Side-chain swaps in a minibinder against Excise

The target, Excise: MLVTDGIDSLLTPAQASQIFDVTPATIRKWSQLGKIQPAGLDEAGRKLYRLIDIARYEKQTRHRAGRTKRLRATL

The starting binder, 88 residues long: SPREAAEQELFEIFKGEARDRAKNAIEDIREIKASGLGEAEKRRLMKAEEERFALRGSPMHAFLRNPDHQREIAALVEKLLGQIRAAQ

Modelled complex:
Amino acid sequence: MLVTDGIDSLLTPAQASQIFDVTPATIRKWSQLGKIQPAGLDEAGRKLYRLIDIARYEKQTRHRAGRTKRLRATL
Amino acid sequence: SPREAAEQELFEIFKGEARDRAKNAIEDIREIKASGLGEAEKRRLMKAEEERFALRGSPMHAFLRNPDHQREIAALVEKLLGQIRAAQ
């Protein structure tokens, strides 16, 4: 279950992928490339990201690239 | 205020995201309908597009604190879901 705090919400890559149509691997790649910065760690030491930072960057790159390829592979 | 402006920005981003996802779902449904797949498989894939949209859209409103923004996002998601259903 997501814990929400408005614009202050902190998300793992997996949690972010529930809201944005991108994979957790894409979120981690954005972090590795310096496009978003970690804003905390959870109890297990996993990196957390600010919802608003993810939203802003995803908007800048928004196109169909974040959609899964499942349909096209089937057809 | 800076916080109100940031919430307004997130609200606008969520509206754009919902609209883009609905557009993509409808485009996928059109491709499914035009495919050579059997009718049962087409129906399964189209329903999967609908369910994916609903799952991803349902939590958006919870990340906004303004009640008017919450209501508008929820209403937009429901409207777009209706459009996805109509495309099937």

Two binder helices lie across a hydrophobic patch that includes target I7, I19, F20, L51 and I52. Around it sit the target's acidic D5, D8, D21 and E58 and its basic R56, R62 and R70. All structures here are models, and every verdict on binding is a prediction drawn from them, not a measurement.

Each variant is built on and compared with the working design, the best so far. Residues belong to the binder unless marked as the target's.

1. In what direction, if any, would G16A move predicted binding? In neither; it stays about level. Glycine and alanine at this first-helix position both just graze target R62, so the added methyl group finds little to do. G16 stays.

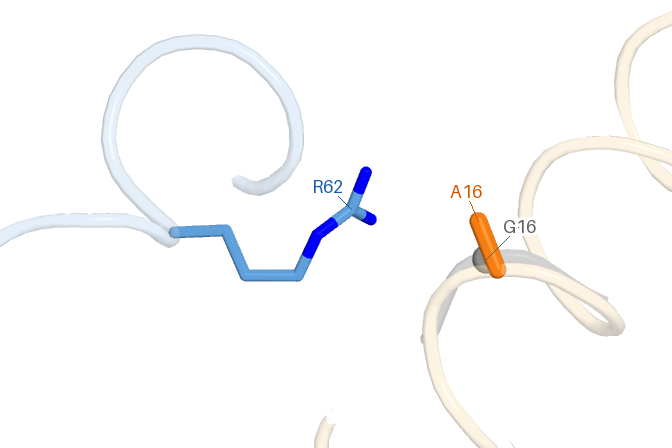
G16A beside target R62, with the old side chain in gray, the new in orange and target residues in blue. In every panel, a dashed line is a polar contact in that particular model; the description keeps to bonds found in a majority of the models.

2. If the binder carried E7L+R21F, would its modeled binding get stronger? No, it would weaken sharply. On the first helix, L7 gains packing against target I7. F21 lies against target F20 and D21 but cannot make arginine's hydrogen bond to the target I19 backbone, and N24, R56 and F63 each lose a contact. The added hydrophobic surface apparently fails to compensate, though neither swap can be blamed alone. Both are dropped.

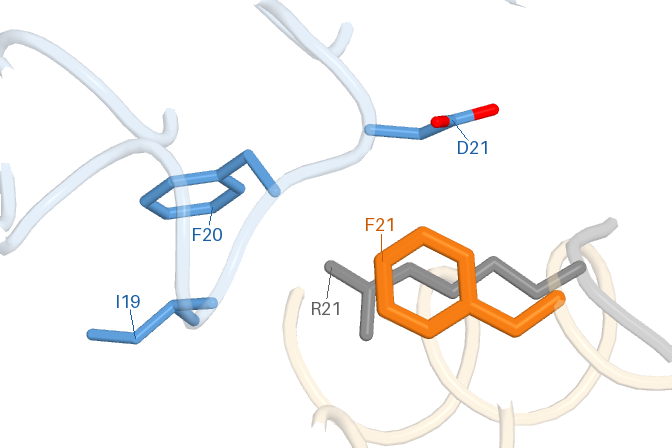
R21F with target I19, F20 and D21.

3. True or false: F14Y+R52K is predicted to weaken binding. True, and by a large margin. F14, on the first helix, nestles against target I19, F20 and L51, whereas tyrosine holds no lasting contact, perhaps because its hydroxyl suits that greasy patch poorly. On the second helix, K52 loses arginine's salt bridge to target D21. Either loss could matter, and the pair is discarded.

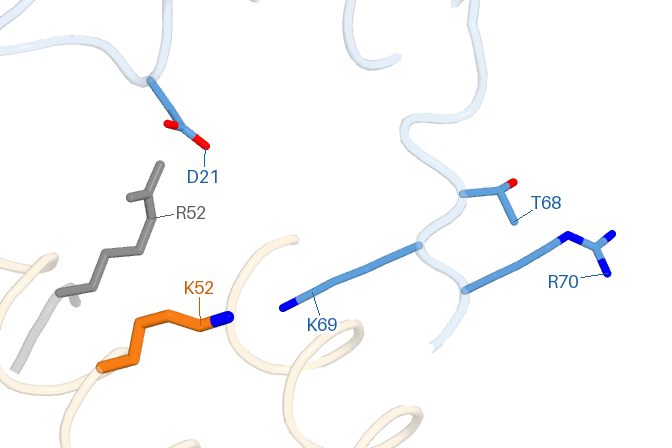
R52K with target D21, T68, K69 and R70.

4. Is the effect of P59L on computed affinity positive, negative or null? Positive. Proline at this second-helix position has no stable contact, while leucine reaches target Q18 and I19. It probably helps by covering more of the hydrophobic patch, and it may also suit the helix better. P59L enters the working design.

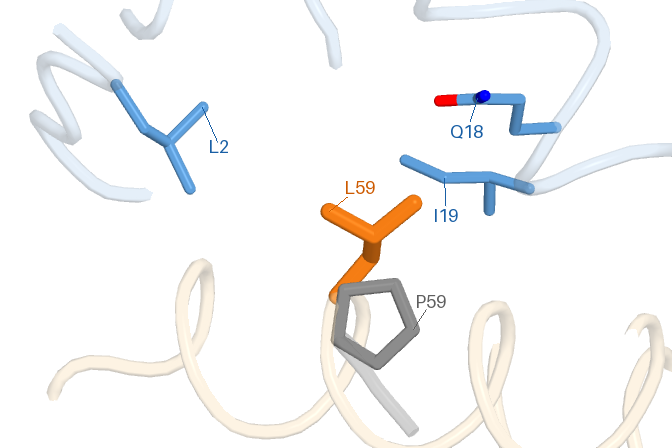
P59L with target L2, Q18 and I19.

5. Which way, if any, would R3L move predicted binding? Downward. Near the start of the first helix, R3 rests on target I7 and forms a salt bridge with target D8. Leucine loses the bridge and only brushes target I7, suggesting that this acidic edge rewards a long, positive side chain. R3 stays.

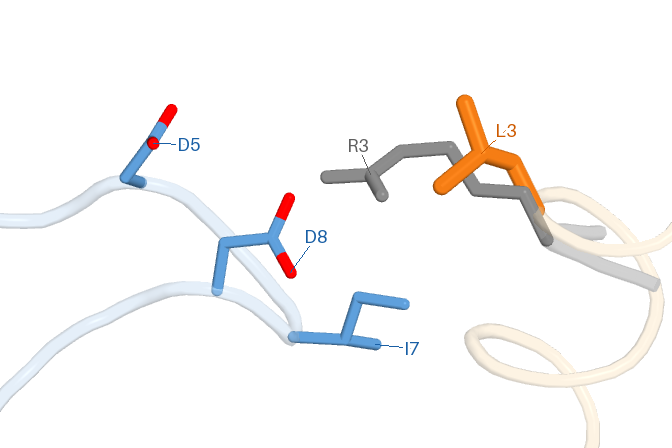
R3L with target D5, I7 and D8.

6. Would R21S+R65Q strengthen modeled binding? Yes, it would. In the working design, R21 pairs with target E58 but sits close to the positive target R62; serine gives up both interactions. In the loop after the second helix, Q65 keeps contact with target G6 but loses the salt bridge to target D5. Meanwhile E17 and N24 gain hydrogen bonds to target D21, and D28 pairs with target R70. Relieved repulsion and these new contacts may explain the gain. Both swaps are kept.

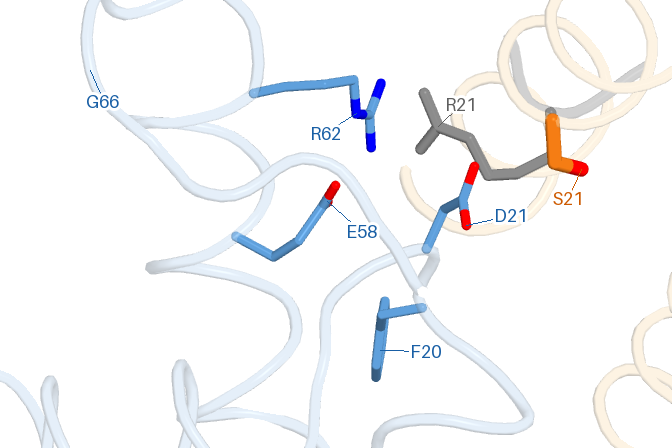
R21S with target F20, D21, E58 and R62.

7. True or false: R56K+Q65R lowers expected affinity. False; it hardly shifts. On the second helix, lysine reproduces arginine's hydrogen bond to the target I19 backbone and its salt bridge to target D21. R65 regains packing on target D5 to no evident benefit, hinting that R21S mattered more in the previous pair. Neither swap is adopted.

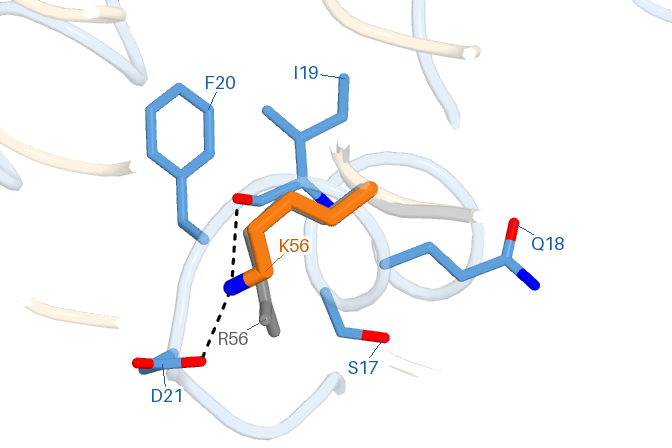
R56K with target Q18, I19 and D21.

8. Is the predicted effect of E17R+N24E on affinity positive, negative or null? Essentially null. E17, on the first helix, is attracted to target R62 and lies near the like-charged target E58. Arginine reverses those relationships, plausibly an even trade. E24 replaces a hydrogen bond to target D21 with a close approach of like charges, yet the pair shows no net cost. The working design stands.

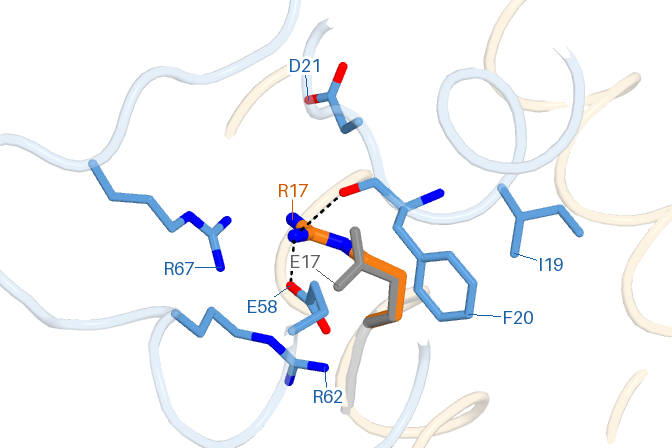
E17R with target F20, D21, E58 and R62.

9. In what direction would D28A+L37M shift computed binding? Neither up nor down to any real degree. Alanine removes the first helix's salt bridges from D28 to target R70 and R72, and methionine loses the faint touch of loop residue L37 on target L75. These contacts with the target's tail seem dispensable. The swaps are set aside.

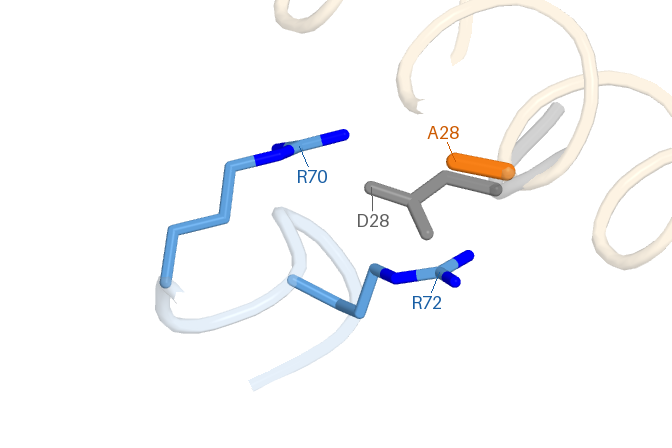
D28A with target R70 and R72.

10. If the binder carried N24R+G36P, would predicted binding get stronger? No, it would stay about the same. R24 turns a hydrogen bond with target D21 into a salt bridge but also approaches the positive target R70, which may cancel the benefit. Loop position 36 has no persistent target contact either way. Neither swap is kept.

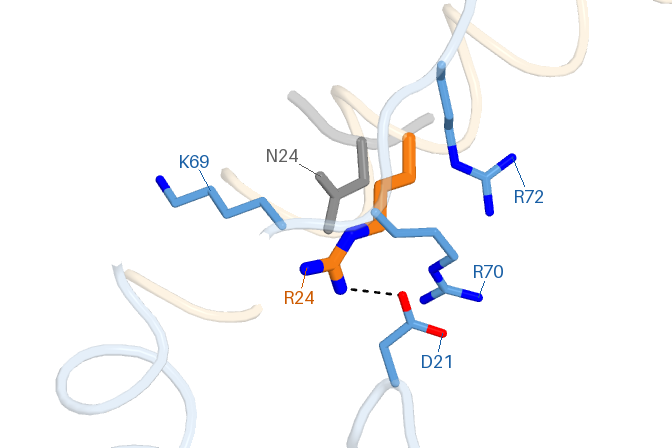
N24R with target D21, K69, R70 and R72.

11. True or false: D28A+R56A makes a weaker binder in the model. False; little changes. Salt bridges to target D21, R70 and R72 disappear, while A28 still touches target R72 and A56 still touches target I19. Charge pairs open to water often contribute little, which may apply here. The working design is unchanged.

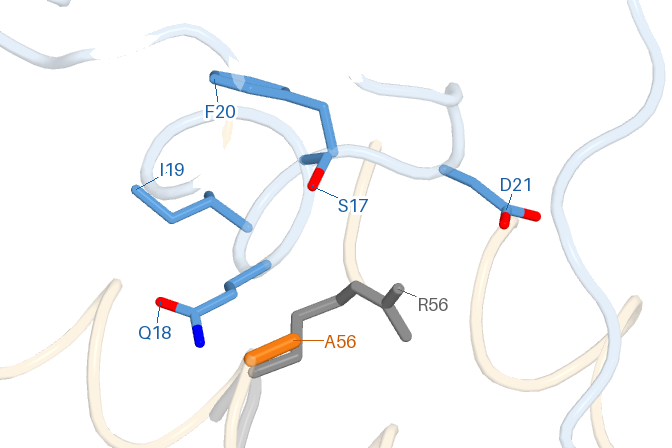
R56A with target Q18, I19 and D21.

12. Is the effect of D20E+L37A on expected affinity positive, negative or null? Null, or nearly so. E20, on the first helix, stays against target R62 without aspartate's salt bridge, and A37 no longer grazes target L75. Neither lost contact appears to carry much weight, and neither swap goes forward.

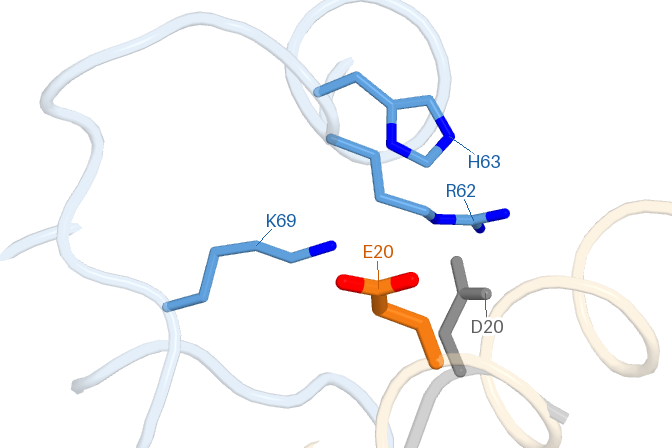
D20E with target R62, H63 and K69.

13. Where would D28A+F63Y move predicted binding? It stays roughly put. F63, on the second helix, sits among target L2, T4, S9, L11, I19 and L51. Tyrosine keeps all but target L2, which A62 picks up, so the site seems to tolerate a ring with a polar group. Losing the D28 salt bridges again shows no clear cost. The pair is not retained.

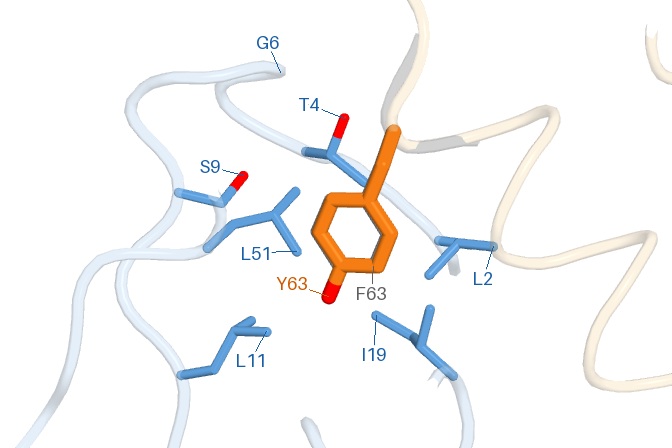
F63Y with target L2, T4, S9, L11, I19 and L51.

14. With E17V+F63H, would modeled binding get stronger? Yes. V17 keeps the packing on target F20, shedding both the salt bridge to target R62 and the repulsion from target E58. The binder's H63 covers less of the patch than phenylalanine but stays against target T4, S9 and L51 and adds a hydrogen bond to that serine. R3 also gains bonds to target D5. A neutral residue between opposite charges and a polar partner for the serine are both plausible causes, and they cannot be separated here. Both swaps join the working design.

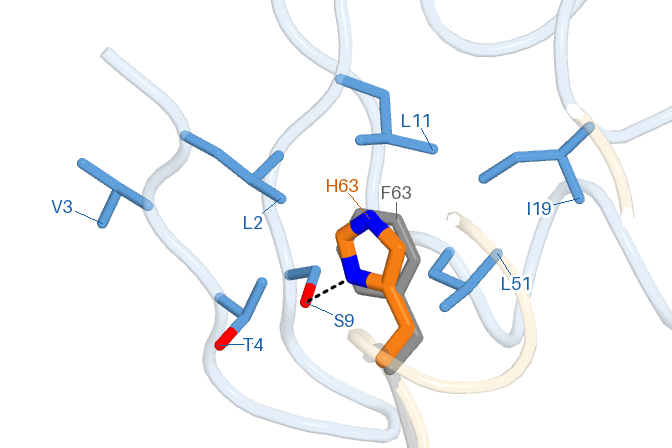
F63H with target T4, S9 and L51 among its neighbors.

15. True or false: R3K+L59Q weakens computed binding. False; it is about the same. K3 loses arginine's salt bridges to target D5 and D8, and Q59 keeps target I19 but lets go of target L2 and Q18. The contacts do not explain why this costs so little, although K3 preserves the charge that leucine lacked. R3 and L59 remain.

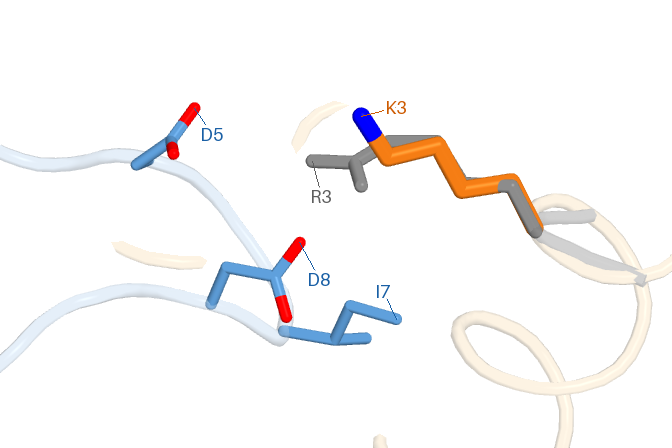
R3K with target D5, I7 and D8.

16. Is the predicted effect of I13V+R56K on affinity positive, negative or null? About null. On the first helix, the shorter V13 keeps target A55 and K59 but loses target R56. The binder's K56 preserves hydrogen bonds to the backbone of target Q18 and I19 and adds a salt bridge to target D21. The changes may be minor or may offset each other, and neither is adopted.

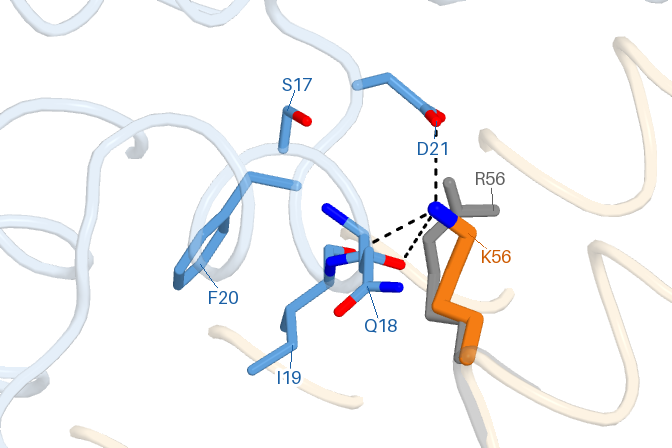
R56K with target S17 through D21.

The best design overall is variant 14, which carries E17V+R21S+P59L+F63H+R65Q and is predicted to bind far better than the start, with a confidently modeled interface.

Its sequence: SPREAAEQELFEIFKGVARDSAKNAIEDIREIKASGLGEAEKRRLMKAEEERFALRGSLMHAHLQNPDHQREIAALVEKLLGQIRAAQ

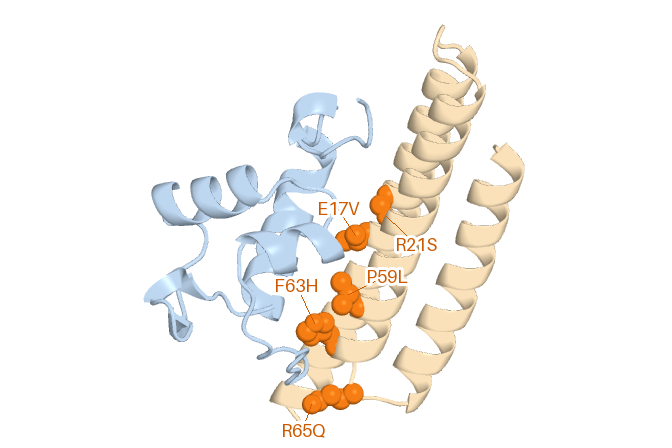
The final complex, with the target in pale blue, the binder in pale orange and side chains that differ from the start as orange spheres.

The predictions favor a hydrophobic center, with L10, I13, F14 and L59 covering the surface around target I7, I19, F20, L51 and A55. Leucine over proline at 59 is the one gain traced to a single swap, though glutamine also seems tolerated. Around that center, they favor a positive residue at 3 and, as parts of paired swaps, small neutral residues at 17 and 21 and a histidine at 63 that can hydrogen-bond to target S9.

They count against leucine at 3 and against the pairs E7L+R21F and F14Y+R52K, so keeping F14 and R52 is the cautious choice. Salt bridges from positions 20, 28 and 56 appear to add little predicted affinity, and new charges at 17 or 24, where the target presents both signs close together, bring no evident gain.